Notes on a Minibinder for a Transposase Zinc-Finger Protein

The target is the transposase IS204/IS1001/IS1096/IS1165 zinc-finger domain-containing protein from Ferrimicrobium acidiphilum.

Target sequence: MRATSLVKQMLGLRSVTVIEVLVRPHELLIKLRLTRSRLVCPKCSYATRACYDTRTLDSRWRHLDIGTHQTWLSCQLRRLRCPTHGVITEAVPFARPVGESRFTRDFEHLVAWGCAKMTVPNDSDHA

Starting binder, the first incumbent: MSPEEFVKLEKEYLKELKKIKDVKEFVSLADDMLEQMYKKLKAKGKSDREIMAILLDFMREVDENLEEIKKENQ

In silico complex, binder last:
Amino acid sequence: MRATSLVKQMLGLRSVTVIEVLVRPHELLIKLRLTRSRLVCPKCSYATRACYDTRTLDSRWRHLDIGTHQTWLSCQLRRLRCPTHGVITEAVPFARPVGESRFTRDFEHLVAWGCAKMTVPNDSDHA
Amino acid sequence: MSPEEFVKLEKEYLKELKKIKDVKEFVSLADDMLEQMYKKLKAKGKSDREIMAILLDFMREVDENLEEIKKENQ
Repeated sequence: MRATSLVKQMLGLRSVTVIEVLVRPHELLIKLRLTRSRLVCPKCSYATRACYDTRTLDSRWRHLDIGTHQTWLSCQLRRLRCPTHGVITEAVPFARPVGESRFTRDFEHLVAWGCAKMTVPNDSDHA
Repeated sequence: MSPEEFVKLEKEYLKELKKIKDVKEFVSLADDMLEQMYKKLKAKGKSDREIMAILLDFMREVDENLEEIKKENQ
């Protein structure tokens, strides 16, 4: 769908191809593919075209909200064999390594600004 | 174009889309309509994020109608 290029532009996404857009009442689901063919190790800069395998399930990240809709990005990722770090899931350009955060860097930046402007509750001192 | 005129345009586009039963024709027309609406809103000085928020209901309706067409073709 040509609108996928327009959606990519309007959401400020880079280095990805939008494959599918699904709009639900309170949710915007964006299926992506990485534009680059090389797999990049998330712990270093090693890159290869050699795919070890493809993960069966998509990885998902919360992106910036649009109106009243929560925006979720979904992408099927591959694994590579890094000489230093072994078999590992490839890095993505818009988020921290898989497993470290379920939020895009843009979302994390938004939250960091919100926290800097508010008093963070410290009543979690329990047990 | 006023907000009322834009809403009217959006409704007319949805009416036209509901007449299409071929998946490729539906997608092609919906894409053209989205681009036209984007251009009109951009010309009014709206930001890309504002435009995305304004067009979400249209995109939802498009997605729902497309799924119905796919079910009928099964």

Everything here, structures and binding outcomes alike, comes out of a computer model; nothing was measured at the bench.

1. Put asparagine in place of Asp48, and this binder is predicted to bind the target less tightly than the incumbent. Asp48 sits on the binder's helix 3, where it lies against Met10 of a target helix. The model finds no placement it trusts for the variant, so the new contacts can't be read. The two side chains are close in size, so the lost negative charge is the likelier culprit, though the contacts show no partner for that charge. The incumbent stays.

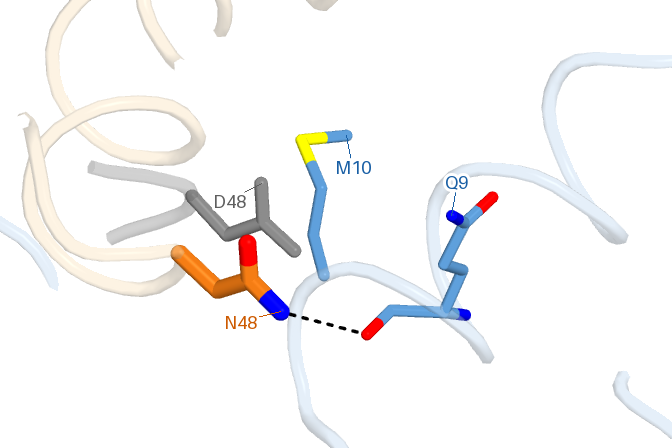
Asparagine in place of Asp48, with the old side chain in gray, the new one in orange, and target residues Gln9 and Met10 in blue. Only one of the repeated predictions is pictured each time, with dashes for its possible hydrogen bonds; the description keeps to bonds found in a majority of the models.

2. Next, a double mutation on helix 2: serine in place of Asp31 and glycine in place of Glu35. With both in place, the binder plausibly binds the target worse, again a prediction. In the incumbent, Asp31 rests on target Arg2 and its side chain hydrogen-bonds to the backbone of target Ala3, while Glu35 only grazes target Leu6. The variant has no reliable pose. Two acidic side chains vanish together, which may matter next to a basic arginine, but the pair can't be split into separate effects. The incumbent stays.

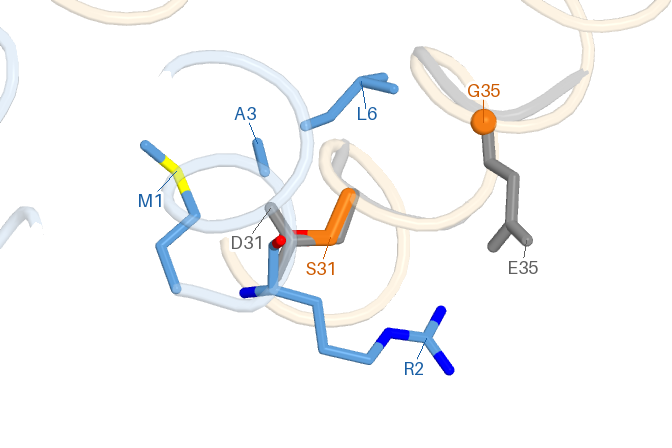
Serine in place of Asp31 and glycine in place of Glu35, laid onto the incumbent's pose, near target residues Met1, Arg2, Ala3 and Leu6.

3. The variant with leucine in place of Arg49 probably binds less strongly, by the model's estimate. Arg49, on helix 3, lies along target Leu64 and hydrogen-bonds through its side chain to the backbone of target Asp65. Leucine can't make that hydrogen bond, which may be the cost here. The model isn't sure where the variant sits, so we can't see whether leucine finds anything in exchange. The incumbent stays.

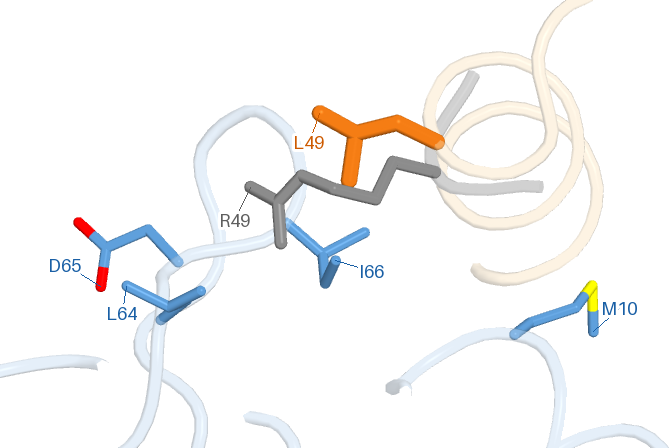
Leucine in place of Arg49, laid onto the incumbent's pose, near target residues Met10, Leu64, Asp65 and Ile66.

4. The model says tryptophan in place of Arg60 weakens the interface with the target. Arg60 is further along helix 3, lying against Val23 in a target strand. Tryptophan swaps a long, charged side chain for a bulky aromatic one, and that bulk may not fit here. With no dependable pose for the variant, this stays a guess. The incumbent stays.

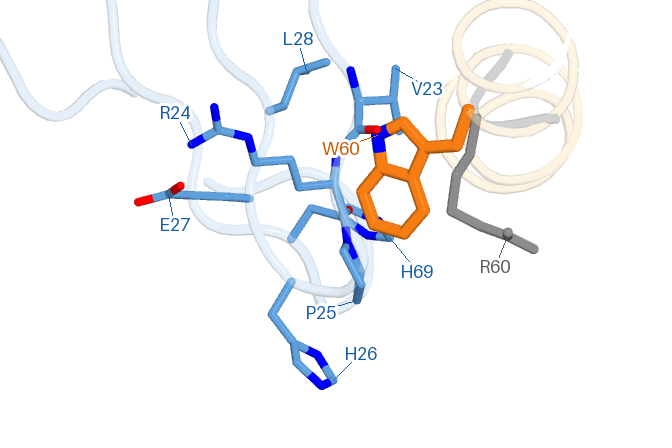
Tryptophan in place of Arg60, laid onto the incumbent's pose, near target residues including Val23, Arg24, Leu28 and His69.

5. Now leucine in place of Arg49 comes back, this time together with glutamine in place of Asp63, also on helix 3. Following this pair, the binder is predicted to bind the target more tightly. Leu49 now meets target Met10 and Ile66, a greasy match. Gln63 covers target Leu22 and its side chain hydrogen-bonds to the backbone of Val23, where Asp63 had only light contact with that strand. There is some reshuffling too: binder Tyr38 and Ile51 let go of Met10, while Asp31, Leu34 and Tyr38 pick up target Met1. Since leucine alone was predicted to be worse, the gain seems to need glutamine, but glutamine alone is untested. This double variant becomes the incumbent.

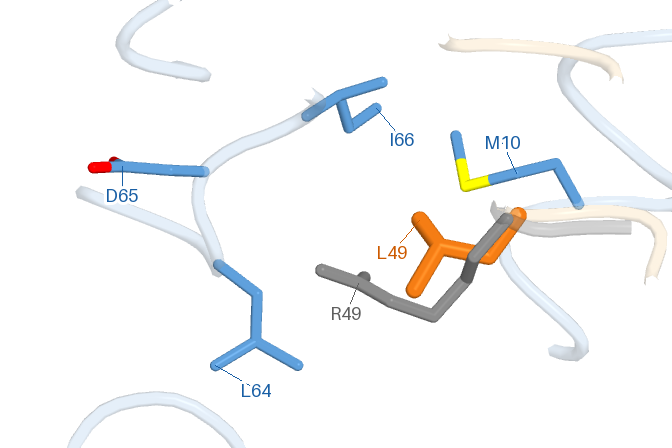
Leucine in place of Arg49, from the variant that also carries glutamine in place of Asp63, near target residues Met10, Leu64, Asp65 and Ile66.

6. Two mutations on helix 3: tryptophan in place of Leu49 and lysine in place of Ala53. With these in place, the binder plausibly binds the target much worse, on the model's reckoning. Leu49 had been touching target Met10 and Ile66, and Ala53 sat lightly beside Ile66 and Gly67. Both replacements are much larger, so crowding is a fair suspicion, but there is no trustworthy pose to confirm it, and the two effects can't be told apart. The incumbent stays.

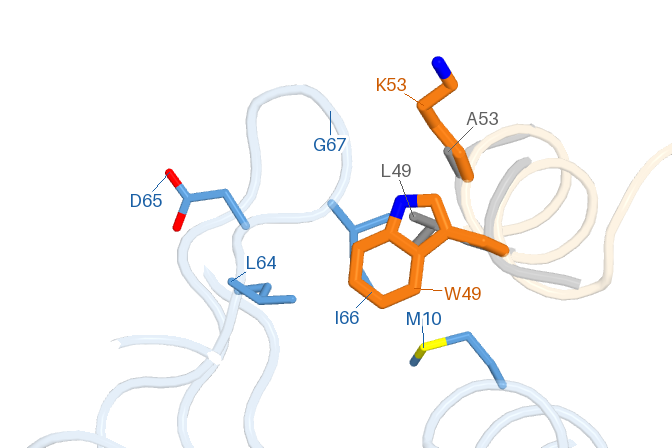
Tryptophan in place of Leu49 and lysine in place of Ala53, near target residues Met10, Leu64, Asp65, Ile66 and Gly67.

7. The variant with arginine in place of Asn65 probably binds more strongly, the model predicts. Yet residue 65, near the end of helix 3, has no steady contact with the target before or after. The changes are elsewhere: Asp31 regains its side-chain hydrogen bond to the backbone of target Ala3, and Tyr38 and Ile51 return to Met10, while Asp31 and Leu34 give up their contacts with Met1. How a distant arginine would bring this about, the contacts don't say. It becomes the incumbent.

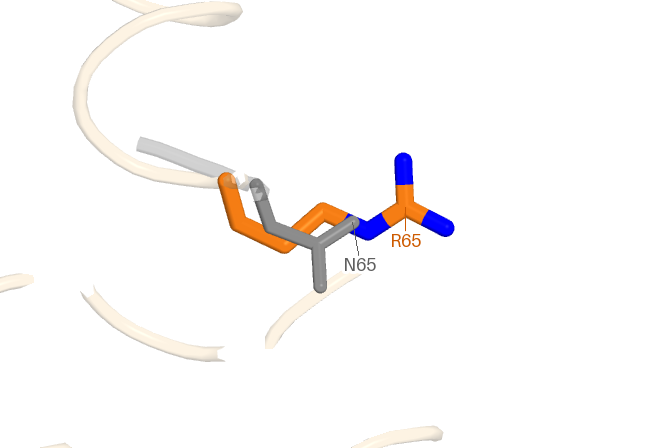
Arginine in place of Asn65, with no target residue close enough to be drawn.

8. Here we have phenylalanine in place of Glu35 and glutamic acid in place of Gln63, and the model says the pair greatly weakens the interface with the target. In the incumbent, both side chains hydrogen-bond to target backbone: Glu35 to Met1, Gln63 to Val23. Phenylalanine can't keep the first of these bonds. Glutamic acid is about the size of glutamine but brings a negative charge, which may be unwelcome there. The pose is unreliable and the blame can't be divided. The incumbent stays.

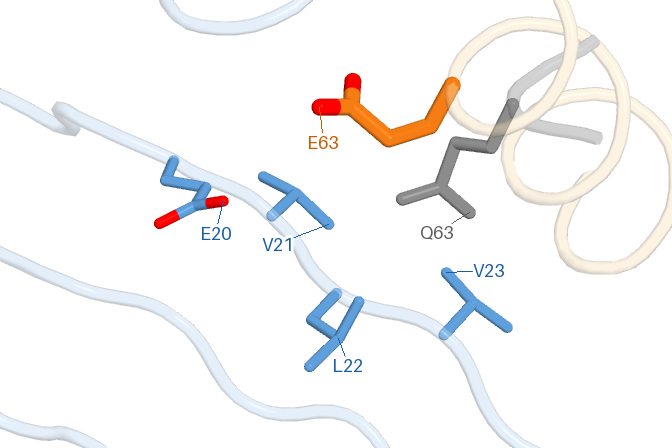
Glutamic acid in place of Gln63, from the variant that also carries phenylalanine in place of Glu35, near target residues Glu20, Val21, Leu22 and Val23.

9. Following lysine in place of Arg60, this binder is predicted to bind the target far less tightly. That's striking, because the positive charge is kept and Lys60 still touches target Val23. The one visible loss is next door, where binder Leu56 comes away from Val23. So charge alone doesn't seem to be enough at this position, and the contacts only partly account for so large a drop. The incumbent stays.

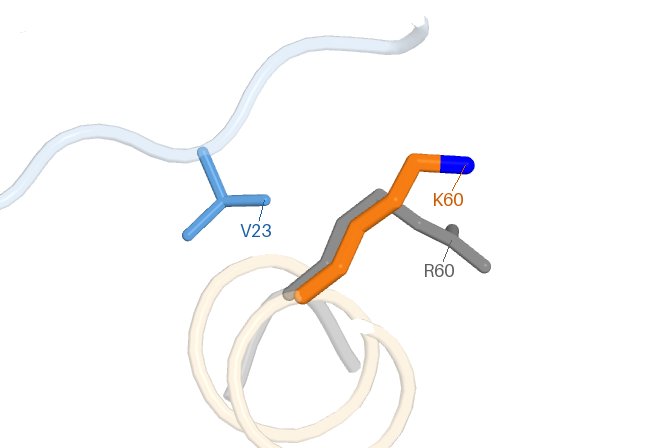
Lysine in place of Arg60, near target residue Val23.

10. With valine in place of Tyr38, the binder plausibly binds the target much worse, according to the model. Tyr38 is a busy helix 2 residue: it covers target Leu6 and Met10 and hydrogen-bonds to Gln9. Valine is small and has no polar group in its side chain, so it probably gives up both coverage and hydrogen bond. The variant's pose is too uncertain to check. The incumbent stays.

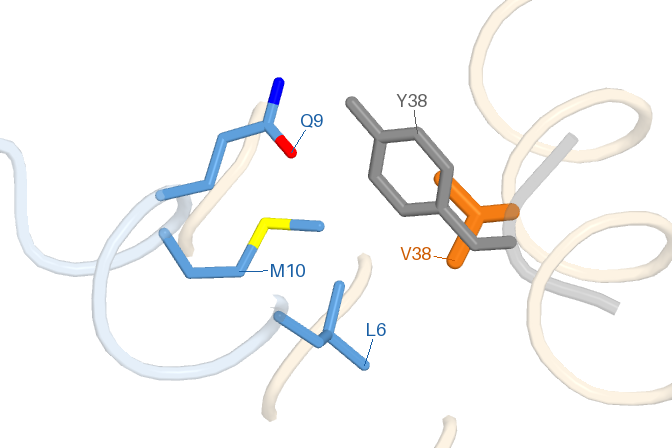
Valine in place of Tyr38, near target residues Leu6, Gln9 and Met10.

11. The variant with serine in place of Glu35 probably binds less strongly, by prediction. On paper the contact survives, since Ser35 still hydrogen-bonds to the backbone of target Met1, just as Glu35 does. What has gone is the negative charge and some length, and the charge may be what counts. The listed contacts, though, don't explain the loss. The incumbent stays.

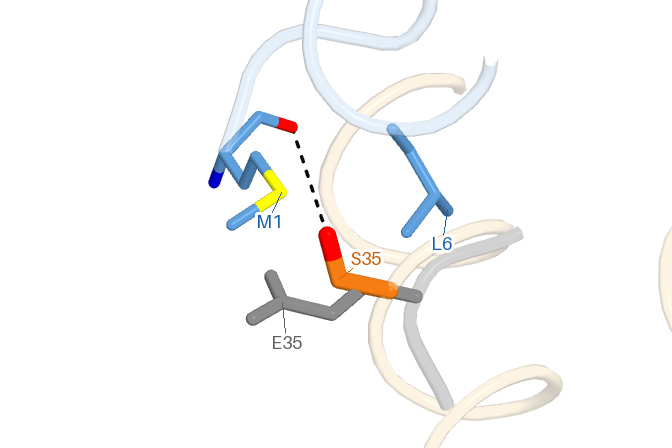
Serine in place of Glu35, near target residues Met1 and Leu6.

12. The model says tyrosine in place of Gln63 severely weakens the interface with the target. Gln63 lies over target Leu22 and holds the backbone of Val23 by a hydrogen bond. Tyrosine has a polar group too, but on a large, rigid ring, which may not fit in the same space. No settled pose emerges. The incumbent stays.

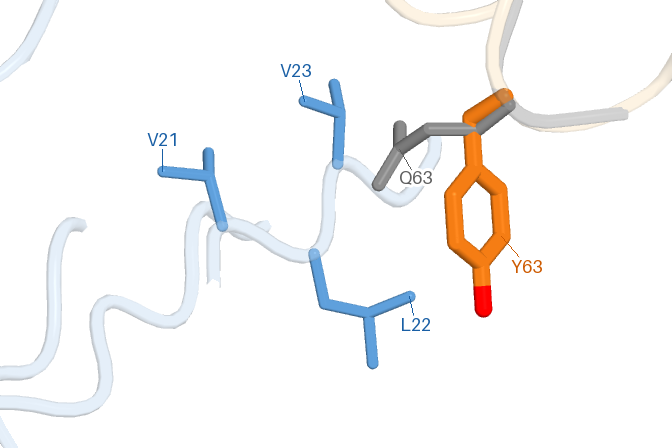
Tyrosine in place of Gln63, laid onto the incumbent's pose, near target residues Val21, Leu22 and Val23.

13. Back to helix 2. Following leucine in place of Tyr38, this binder is predicted to bind the target far less tightly. Leucine is bigger than valine and still greasy, so it might have kept some cover over target Leu6 and Met10. It can't hydrogen-bond to Gln9, however, and that shared shortcoming may be why both replacements fare so badly. The pose is again unreliable. The incumbent stays.

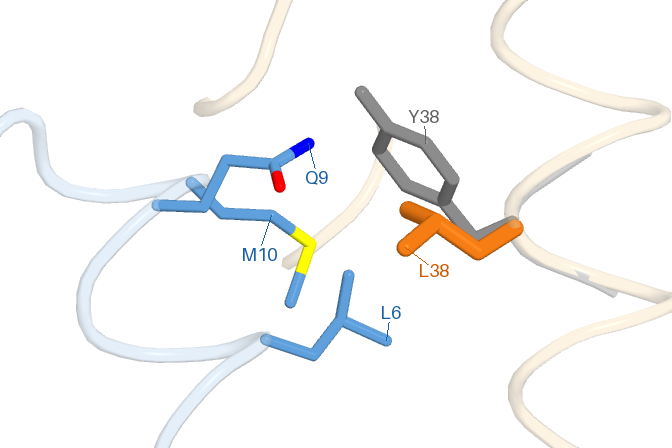
Leucine in place of Tyr38, laid onto the incumbent's pose, near target residues Leu6, Gln9 and Met10.

14. With isoleucine in place of Ala53, the binder plausibly binds the target much worse, the model suggests. Locally it looks like a gain: Ala53 touches target Ile66, and Ile53 touches both Ile66 and Gly67. Elsewhere, Asp31 loses its hydrogen bond to Ala3, Tyr38 leaves Met10, and Leu56 leaves Val23. The likely reading is that the larger side chain pushes the binder out of its best seat. The incumbent stays.

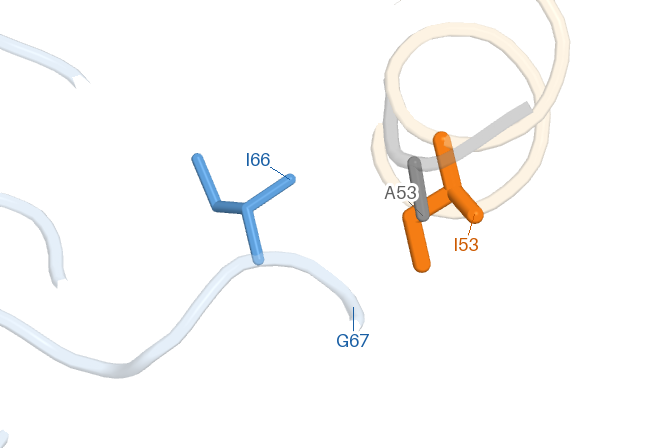
Isoleucine in place of Ala53, near target residues Ile66 and Gly67.

15. The variant with proline in place of Asp57 probably binds more strongly, as modelled. Proline within a helix is usually a risk, and residue 57 on helix 3 has no steady contact with the target either way. The one recorded gain is that binder Met59 now reaches target Val7. The contacts offer no clear route from the mutation to that gain, so the cause stays open. This variant becomes the incumbent.

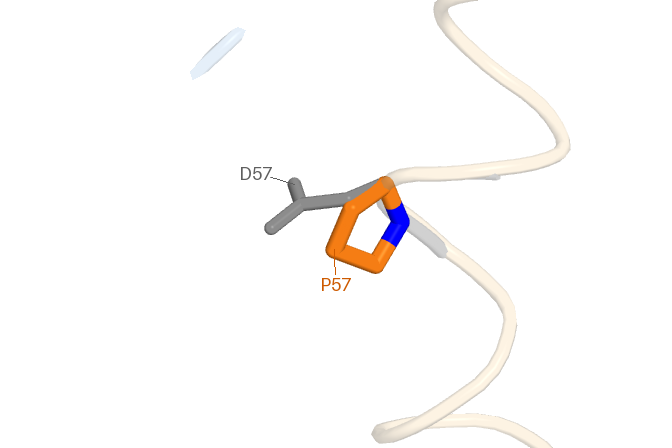
Proline in place of Asp57, with no target residue close enough to be drawn.

16. The model says histidine in place of Met52 drastically weakens the interface with the target. Met52, on helix 3, touches target Val7, Met10, Leu28 and Ile66 all at once. Histidine is more polar, and probably a poor companion for four hydrophobic neighbours. The model can't place the variant with confidence. The incumbent stays.

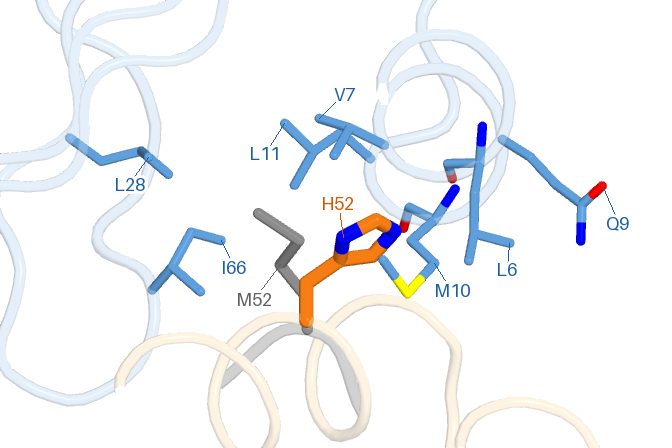
Histidine in place of Met52, laid onto the incumbent's pose, near target residues including Val7, Met10, Leu28 and Ile66.

17. Following alanine in place of Gln63, this binder is predicted to bind the target far less tightly. Alanine is too short to cover target Leu22 as glutamine does, and its side chain can't hydrogen-bond to the backbone of Val23. Losing those two contacts is the probable reason, though the variant's own pose is unclear. The incumbent stays.

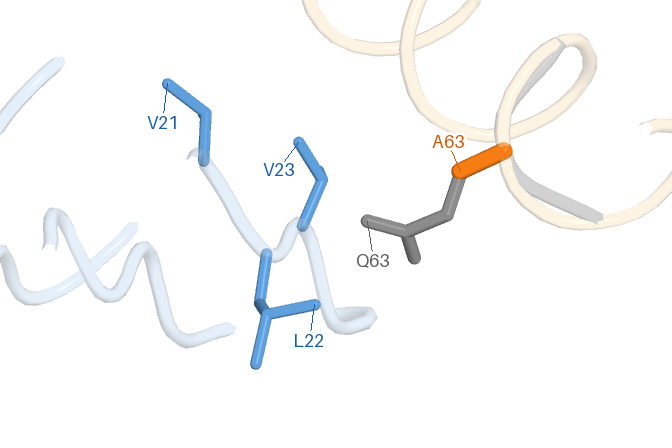
Alanine in place of Gln63, laid onto the incumbent's pose, near target residues Val21, Leu22 and Val23.

18. With glycine in place of Asp31, the binder plausibly binds the target much worse, in the model's view. This time the pose can be read. The contact with target Arg2 and the hydrogen bond to the backbone of Ala3 are gone, leaving a faint touch on Met1 and Ala3, and binder Leu34 slips off target Leu6. Glycine has no side chain to do aspartate's work, which likely explains much of it. The incumbent stays.

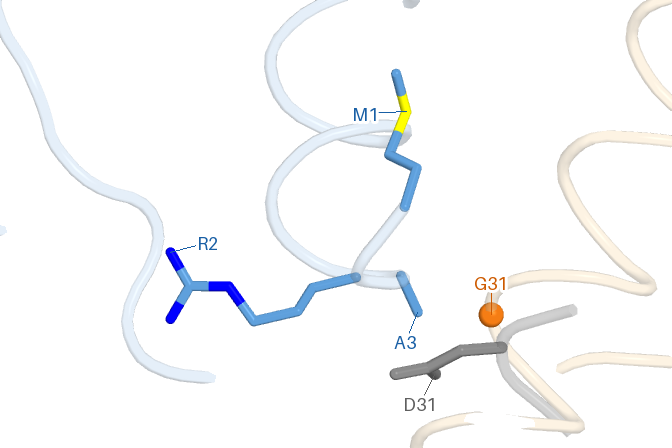
Glycine in place of Asp31, near target residues Met1, Arg2 and Ala3.

19. The variant with tyrosine in place of Met59 probably binds far less strongly, again as a prediction. Met59, on helix 3, nestles against target Val7 and Val21. Tyrosine is bulkier, more rigid and partly polar, so it may not fit between those valines. There is no firm pose to test that. The incumbent stays.

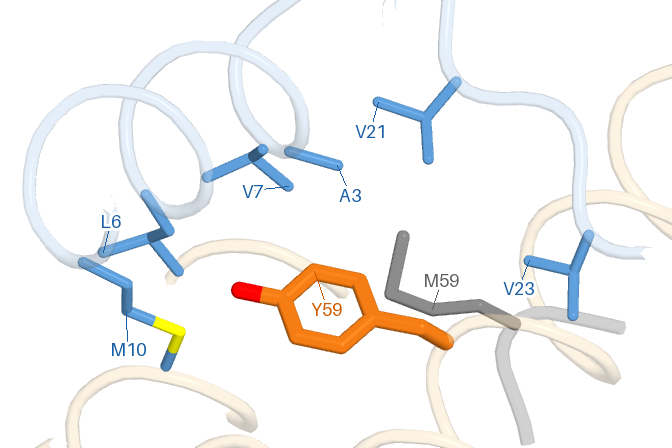
Tyrosine in place of Met59, near target residues including Val7, Met10, Val21 and Val23.

So the overall best is the incumbent from variant 15, carrying leucine at 49, proline at 57, glutamine at 63 and arginine at 65. It is predicted to bind far better than the starting design, with a confidently modelled interface.

Final binder: MSPEEFVKLEKEYLKELKKIKDVKEFVSLADDMLEQMYKKLKAKGKSDLEIMAILLPFMREVQERLEEIKKENQ

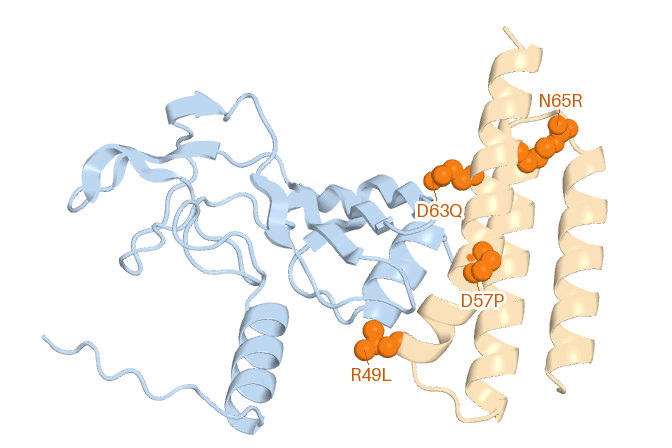
The whole final complex, with the target in pale blue, the binder in pale orange, and the side chains that differ from the start as orange spheres.

What does this target want from a binder? The predictions favor a hydrophobic strip on helix 3, with Met52 at its center among target Val7, Met10, Leu28 and Ile66, Leu56 beside it, and Met59 against Val7 and Val21. Histidine at 52 and tyrosine at 59 both look costly. Position 53 favors small alanine: isoleucine is predicted to do much worse, and so is lysine, though lysine was tried only alongside another mutation.

Around that strip, the predictions favor specific polar side chains. Tyr38 combines an aromatic ring with a hydrogen bond to Gln9, and neither valine nor leucine replaces it. Asp31 suits the Arg2 and Ala3 corner. Glu35 is favored near Met1, even though serine keeps the hydrogen bond. Gln63 pairs cover over Leu22 with a hydrogen bond to the backbone of Val23; alanine and tyrosine both fail in the model, as does glutamic acid in a double mutation. Arg60 is favored over both lysine and tryptophan, and Asp48 over asparagine.

Some lessons are looser. Leucine at 49 is favored only in company with Gln63; on its own, in the starting design, it was predicted to hurt. Arginine at 65 and proline at 57 help in the model without touching the target, so they are results to keep in mind rather than rules to carry elsewhere. What the predictions advise against is adding bulk where helix 3 sits close to the target, or trading away a side chain that both covers a hydrophobic residue and makes a hydrogen bond.